# A minibinder against the Pcc1-like subunit of KEOPS

The minibinder covered two adjoining surfaces of its target, the Pcc1-like subunit of the KEOPS complex from Methanobacterium: the edge of the N-terminal β-strand, and a helix face on which hydrophobic side chains lay among acidic ones. All structures, and every verdict on whether binding rose, fell or held steady, were computed rather than measured.

Target sequence: MNIQVNITFHYHEDKQAEIAFKSLLPDNIGFLESRLQDNSLICNIKGKSLKTVLSTADDLISSEMLVEKVLEI

Starting binder, 87 residues: GPERAAEQVIILKLPPDDKGEPRGAIVAERDLKAPDPNTGIFYLVPPTVKTIDDARKVKNAKTVRKALPGKGEFSRVVLALLAEAEQ

Modelled complex:
């Protein structure tokens, strides 16, 4: 059974999205697919277990909040 | 300078029930107007809802406002909504 969570972050500038993408990439590789589109970072999480997908989503949300602190937004 | 926090939209497609019937989706967004911008608005919506704009328009959607900080808060709200729906 496939479970899917899409999380999209919309920043004010393309550069902010690029920084977020690069900062999160080492943690995200192997757990989710991500891509840049203009000022947006688009993340897609797929899995067979709701628990695993939700855990990955929690980690992503938490890590992105730290990136926002670095960006001072 | 102080910029507003990033917008955040989450779409979780729920798996079908044990009879193969669609269960719907949970959509969440960051409430940038809240005192804590890491507050989420959660919508439990029909399976045909694909966007945040449509989720905001569902008249009978169950909505919950909860913090979105990591450390399990998103998953906790999702699981609570699913438990209530099974009652």
């Amino acid at each position: 059974m496939n479970i899917q969570v899409n999380i999209t972050f919309h920043y004010h500038e393309d550069k902010q999205a690029e920084i977020a993408f690069k900062s999160l990439l080492p943690d995200n590789i192997g757990f989710l697919e991500s891509r840049l589109q203009d000022n947006s970072l688009i993340c897609n999480i797929k899995g067979k277990s709701l628990k695993t997908v939700l855990s990955t989503a929690d980690d992503l949300i938490s890590s992105e909040m730290l990136v926002e602190k670095v960006l001072e937004i | 300078g102080p910029e507003r926090a990033a917008e955040q939209v989450i779409i979780l497609k729920l798996p079908p029930d044990d009879k193969g019937e669609p269960r719907g989706a949970i959509v969440a967004e960051r409430d940038l107007k809240a005192p804590d911008p890491n507050t989420g608005i959660f919508y439990l919506v029909p399976p045909t809802v694909k966007t945040i704009d449509d989720a905001r328009k569902v008249k009978n959607a169950k909505t919950v406002r909860k913090a979105l900080p990591g450390k399990g808060e998103f998953s906790r709200v999702v699981l609570a909504l699913l438990a209530e729906a099974e009652q």

The binder's first strand paired with the target's, with Glu7, Val9, Ile11 and Lys13 making backbone hydrogen bonds to target His10, Thr8, Asn6 and Gln4, respectively. Its second helix lay against target Leu54, Ala57, Asp58 and Ile61. Each round altered the best design so far, called the template. Residues belong to the binder unless assigned to the target.

## The paired strand and the second helix

Round 1 changed Pro15 to Ile, and the variant scored far below the template. Proline, in the first strand, had rested against target Met1, whereas isoleucine only grazed target Asn2, Ile3 and Gln4. Distant contacts changed too: Lys71 gained a salt bridge to target Asp59, but Arg4 lost its hydrogen bond to target His12 and Phe74 left target Leu54, suggesting that the binder sat differently.

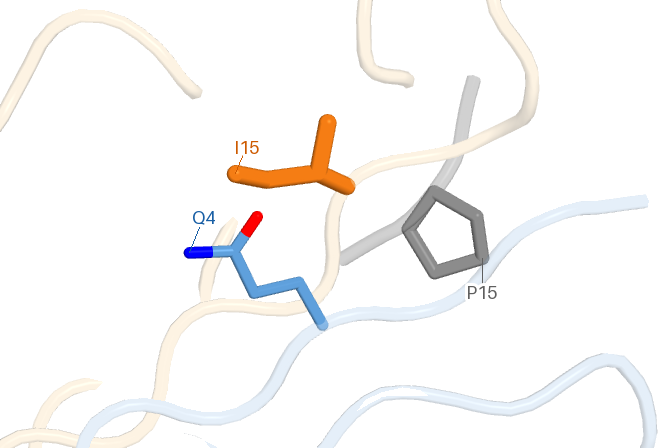
Pro15 to Ile near target Gln4, with the old binder laid onto the new pose, the old side chain gray, the new one orange and the target blue. Throughout, dashed lines are the polar contacts of just the one model drawn; the text counts only contacts that most of the models share.

Round 2 combined Arg4 to Ala, Val9 to Ala, Arg30 to Ile and Val78 to Glu, giving a much poorer predicted binder. It could not be placed reliably on the target. The set removed the arginine that had paired with target Glu68 and put a charge where valine had met target Leu54. Either could have been costly, but neither was tested alone.

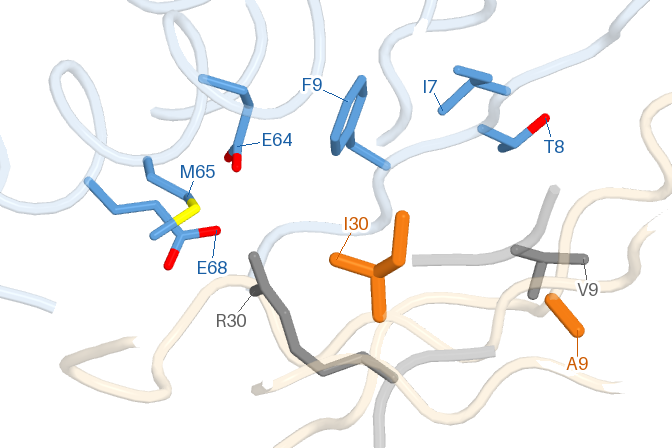
Arg30 to Ile and Val9 to Ala, laid onto the earlier pose, with target Thr8, Met65 and Glu68.

In round 3, Leu12 to Lys was predicted to impair binding severely. Leucine had packed against target Val5 from the paired strand, and with lysine no dependable binding mode emerged. A charged amine was probably ill suited to this nonpolar site.

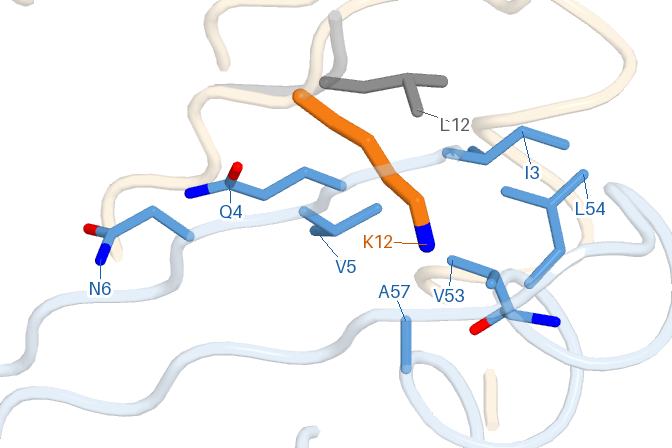
Leu12 to Lys, laid onto the earlier pose, among target Ile3, Val5 and Leu54.

With Phe74 to Ile in round 4, the modelled interaction became much weaker. The ring had reached from the second helix across target Leu54, Ala57 and Ile61, while its backbone bonded to target Asp58. The variant's placement was uncertain. Since isoleucine is also hydrophobic, the size and flat shape of the ring seemed to matter.

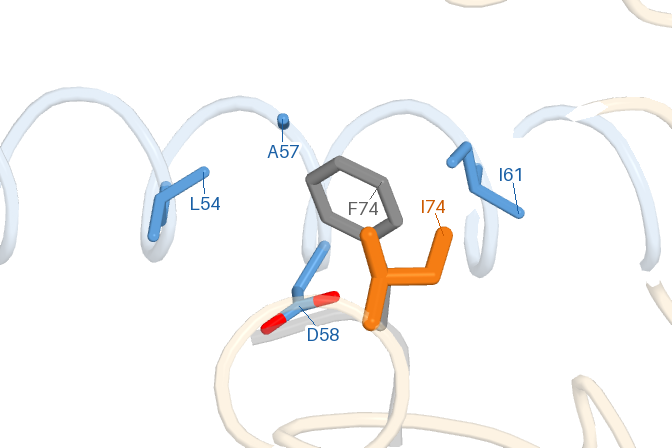
Phe74 to Ile beside target Leu54, Ala57, Asp58 and Ile61.

Round 5, Pro15 to Phe, scored far below the template. Phenylalanine gave up the packing on target Met1 and found no lasting partner, so its larger surface apparently went unused. As in round 1, Arg4 lost its bond to target His12 and Glu7 its packing on target His10.

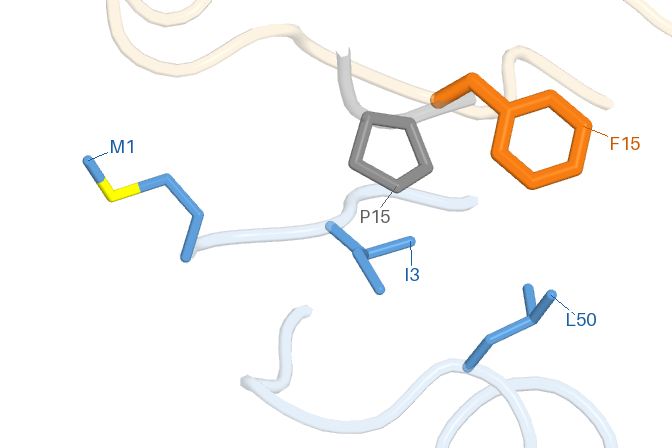
Pro15 to Phe with target Met1, Ile3 and Leu50.

Round 6 brought together Glu7 to Ala, Lys13 to Phe, Pro69 to Ala and Ser75 to Lys, and was predicted to impair binding greatly. No trustworthy complex resulted. Glu7 and Lys13 had belonged to the strand pairing, Pro69 had touched target Met65, and Ser75 had hydrogen-bonded to target Asp58. Lysine may have been too long for the serine's place, though the four effects could not be separated.

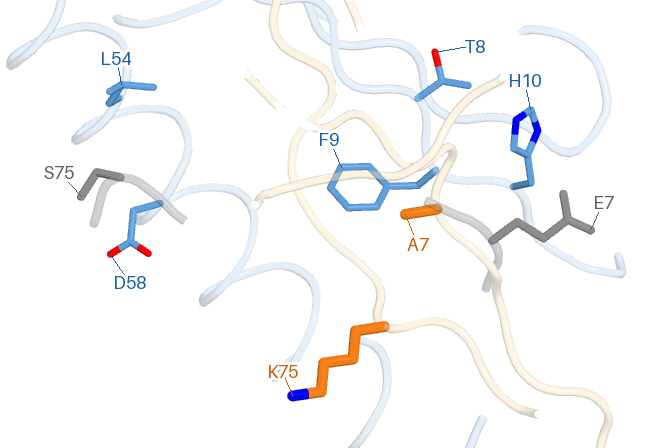
Glu7 to Ala and Ser75 to Lys with target His10, Leu54 and Asp58.

In round 7, Leu12 to Val, Pro16 to Gln, Leu68 to Asn and Glu73 to Leu produced a far poorer predicted binder. Its position on the target was unresolved. Of the original residues, only Leu12 had made a substantial contact, with target Val5. Shortening it was a plausible cause, although the other substitutions might have disturbed the binder's fold.

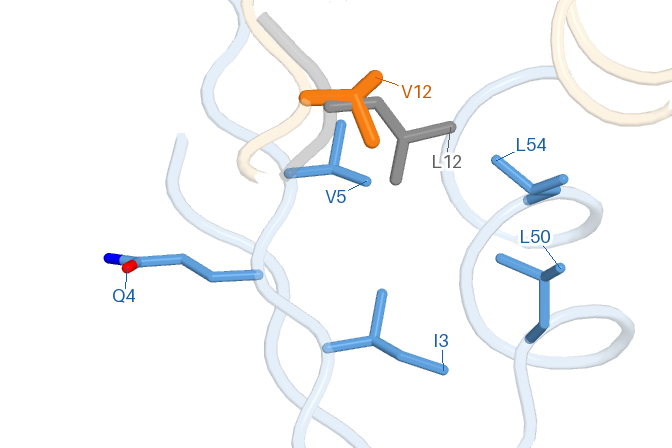
Leu12 to Val near target Val5, Leu50 and Leu54.

## The binder's sheet

Round 8 changed Gly40 to Phe, and the variant scored above the template. Glycine, in the third strand, had made no stable contact, whereas phenylalanine packed against target Met65. Gln8 also gained packing on target Ile7. Methionine's flexible, sulfur-bearing side chain associates well with aromatic rings, which probably explained the gain. This variant became the template.

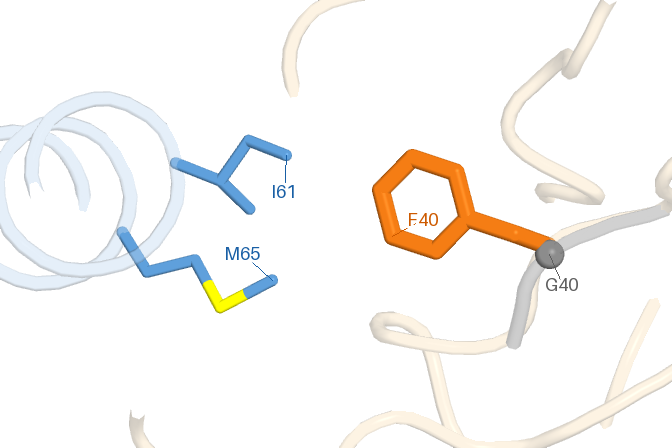
Gly40 to Phe beside target Ile61 and Met65.

In round 9, Leu12 to Gly made the modelled interaction much weaker. Without a side chain, the residue lost target Val5 and merely brushed target Gln4. Contacts near the binder's N-terminus also rearranged, with Ala5 replacing Ala6 against target Tyr11. Glycine probably left a gap and loosened the strand.

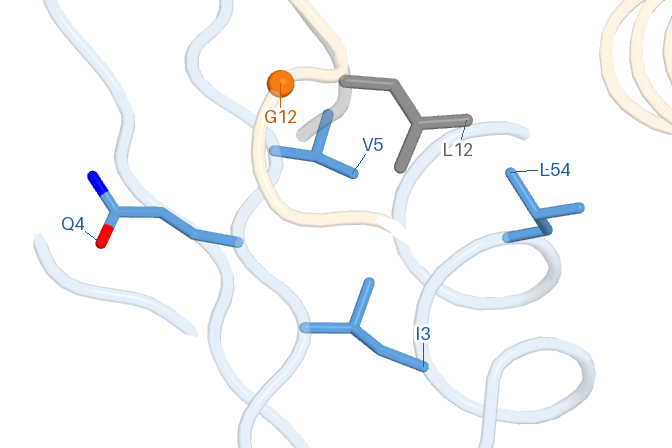
Leu12 to Gly with target Gln4, Val5 and Leu54.

## The N-terminal loop and the helices

Glu3 to Lys, in round 10, left predicted binding essentially unchanged and was not adopted. Glutamate had only skimmed target His12, and lysine had no consistent contact, suggesting that charge mattered little at this loop position.

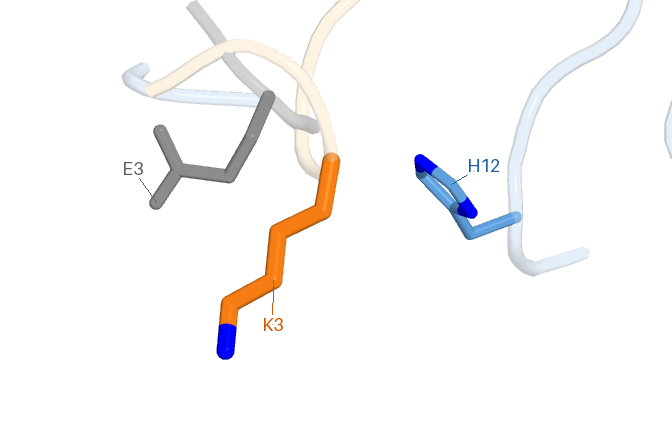
Glu3 to Lys near target His12.

Round 11 combined Val9 to Tyr, Ile11 to Thr, Pro15 to Phe and Phe74 to Lys, and scored far below the template. The variant had no reliable placement. Three substitutions lay in the paired strand, and the fourth put a charge where the ring had covered target Ala57 and Ile61. The loss agreed with rounds 4 and 5 but could not be assigned to one position.

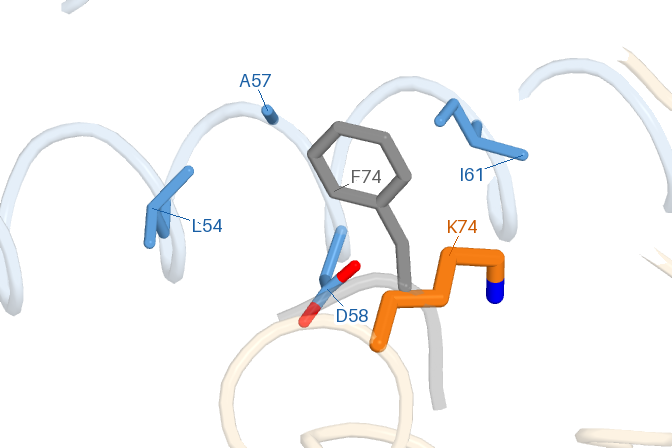
Phe74 to Lys with target Ala57, Asp58 and Ile61.

Arg56 to Tyr gave a poorer predicted binder in round 12. Neither residue, in the first helix, made persistent contact with the target, so the contacts did not explain the result.

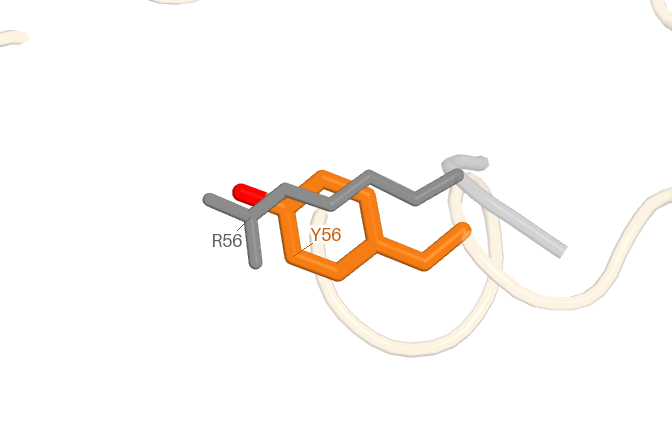
Arg56 to Tyr, with no target residue close enough to be drawn.

In round 13, Glu3 to Ser, Arg4 to His, Glu7 to Asp and Val9 to Met together weakened the modelled interaction. Residue 4 exchanged its hydrogen bond to target His12 for one to the backbone of target Leu71, and packed on target Leu71 and Glu72. Asp7 and Met9 preserved the strand pairing, and Met9 added packing on target His10. These new contacts brought no net benefit, for reasons that remained unclear.

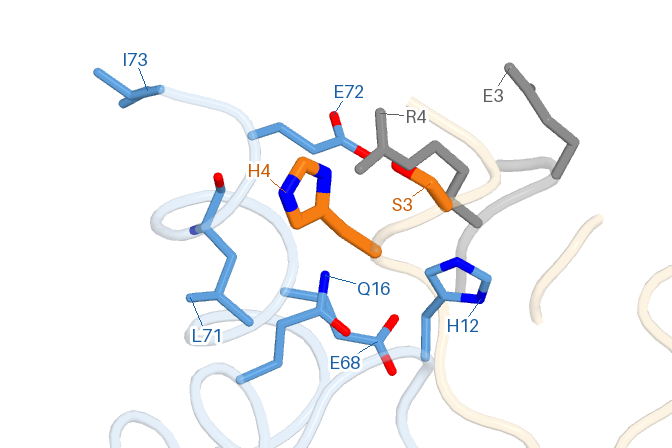
Arg4 to His and Glu3 to Ser with target His12, Leu71 and Glu72.

## Along the target's edge strand

Round 14 combined Glu3 to Lys, Gln8 to Ile, Pro15 to Ile and Arg23 to Lys, and was predicted to improve binding. All four entered the template. Where proline had rested on target Met1 and Ile3, Ile15 formed a backbone hydrogen bond with target Asn2 and packed on target Asn2 and Gln4. Nearby, Leu14 gained contact with target Ile3, and Asp17 with target Met1. Ile8 kept glutamine's packing on target Phe9 but not on target Ile7, and neither new lysine engaged the target steadily.

Unlike proline, isoleucine has a backbone NH and favors strands, so extended pairing was a reasonable explanation. Yet the same substitution had scored far below the starting design in round 1, without forming that bond. Its effect apparently depended on Phe40 or the accompanying substitutions, and none of the four could be credited alone.

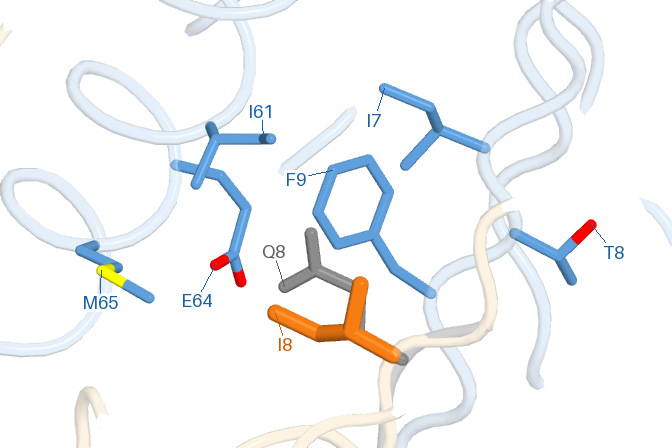
Gln8 to Ile among target Ile7, Phe9, Ile61 and Met65.

Round 15, Leu12 to His, gave a much poorer predicted binder. Histidine lost the packing on target Val5 and made only glancing contact with target Ile3 and Gln4, while Ile10 came away from target Ile61. A polar ring seemed unable to stand in for leucine's aliphatic bulk.

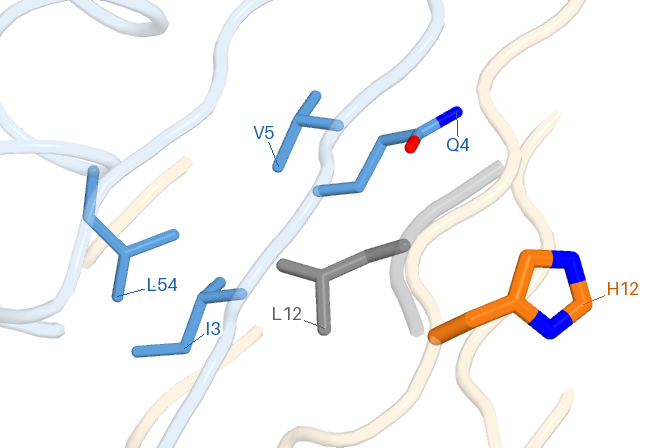
Leu12 to His with target Ile3, Gln4 and Val5.

In round 16, Lys13 to Asn scored about level with the template, which was retained. Both residues bonded to target Gln4 through the backbone, which probably explained the tolerance for a different side chain.

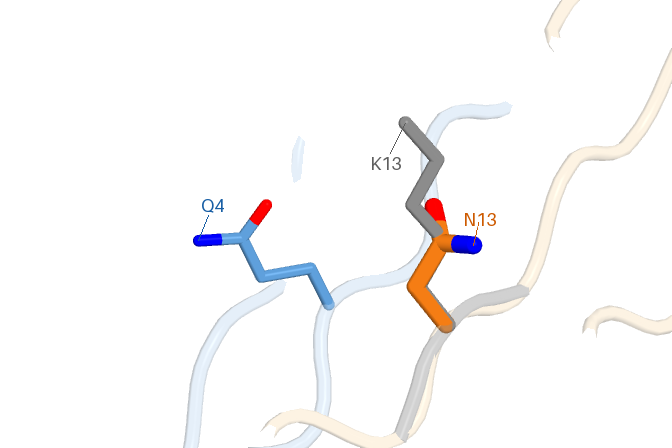
Lys13 to Asn beside target Gln4.

Round 17 introduced Glu7 to Asp, Leu12 to Pro, Leu14 to Lys and Leu82 to His, and the modelled interaction grew far weaker. The binder shifted on the target. Asp7 lost the backbone bond to target His10, Pro12 lost target Val5, and Lys14 scarcely reached target Met1, although His82 still met target Leu50. New salt bridges from Arg4 to target Glu64 and Glu68 did not compensate. Proline within the paired strand was a likely, though unisolated, cause.

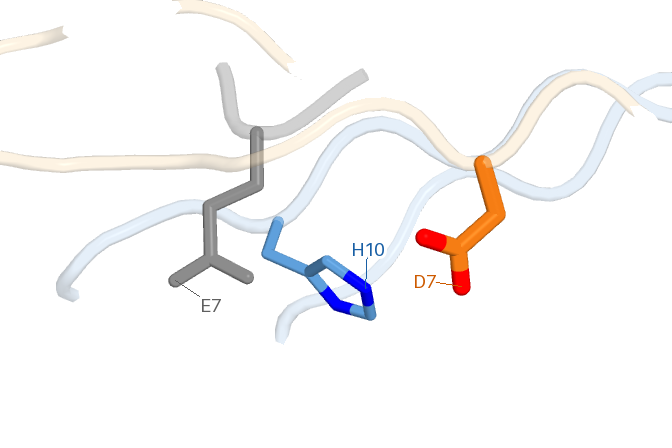
Glu7 to Asp near target His10, with the old binder laid onto the new pose.

Glu7 to Ala, in round 18, made no appreciable difference to predicted binding and was not carried forward. Alanine kept both the backbone bond and the packing with target His10, and Asp17 gained a salt bridge to target Lys48. The carboxylate at position 7 appeared dispensable, which suggested that the loss in round 6 had involved the other substitutions.

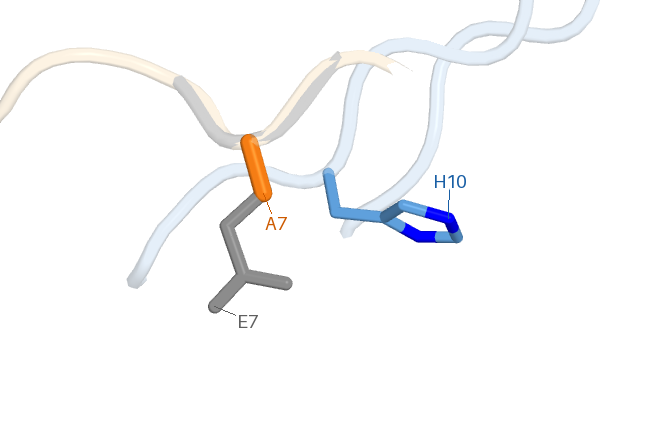
Glu7 to Ala beside target His10.

## The interface as a whole

The best design was that of round 14, which carried Glu3 to Lys, Gln8 to Ile, Pro15 to Ile, Arg23 to Lys and Gly40 to Phe. It scored far above the starting design, and its interface was predicted with confidence.

Final binder: GPKRAAEIVIILKLIPDDKGEPKGAIVAERDLKAPDPNTFIFYLVPPTVKTIDDARKVKNAKTVRKALPGKGEFSRVVLALLAEAEQ

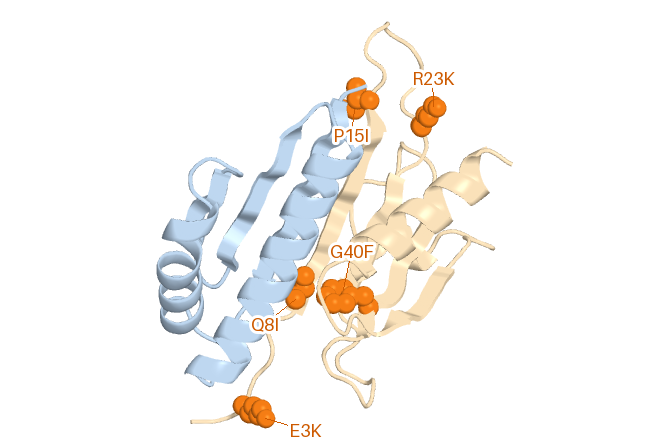
The final complex, with the target pale blue, the binder pale orange and the side chains that differ from the start as orange spheres.

The predictions favored a binder strand paired with the target's edge from target Asn2 to His10, through the backbones of binder positions 7, 9, 11, 13 and 15. Positions 7 and 13 each tolerated a different side chain, whereas isoleucine suited position 15 only in combination. The intervening positions, 8, 10, 12 and 14, presented aliphatic side chains to target Phe9, Ile7, Val5 and Ile3, with the evidence strongest for leucine at 12.

Against the target helix, the predictions favored phenylalanine at 74, over target Ala57 and Ile61, and at 40, against target Met65. The best design also had Ser75 bonded to target Asp58, nonpolar residues at 78, 79 and 82 over target Leu50 and Leu54, and salt bridges from Arg30 and Lys71 to target Glu68 and Asp59, although none of these was tested singly. The predictions argued against charged, polar or strand-breaking residues at position 12, phenylalanine at 15, and removal of the aromatic ring at 74.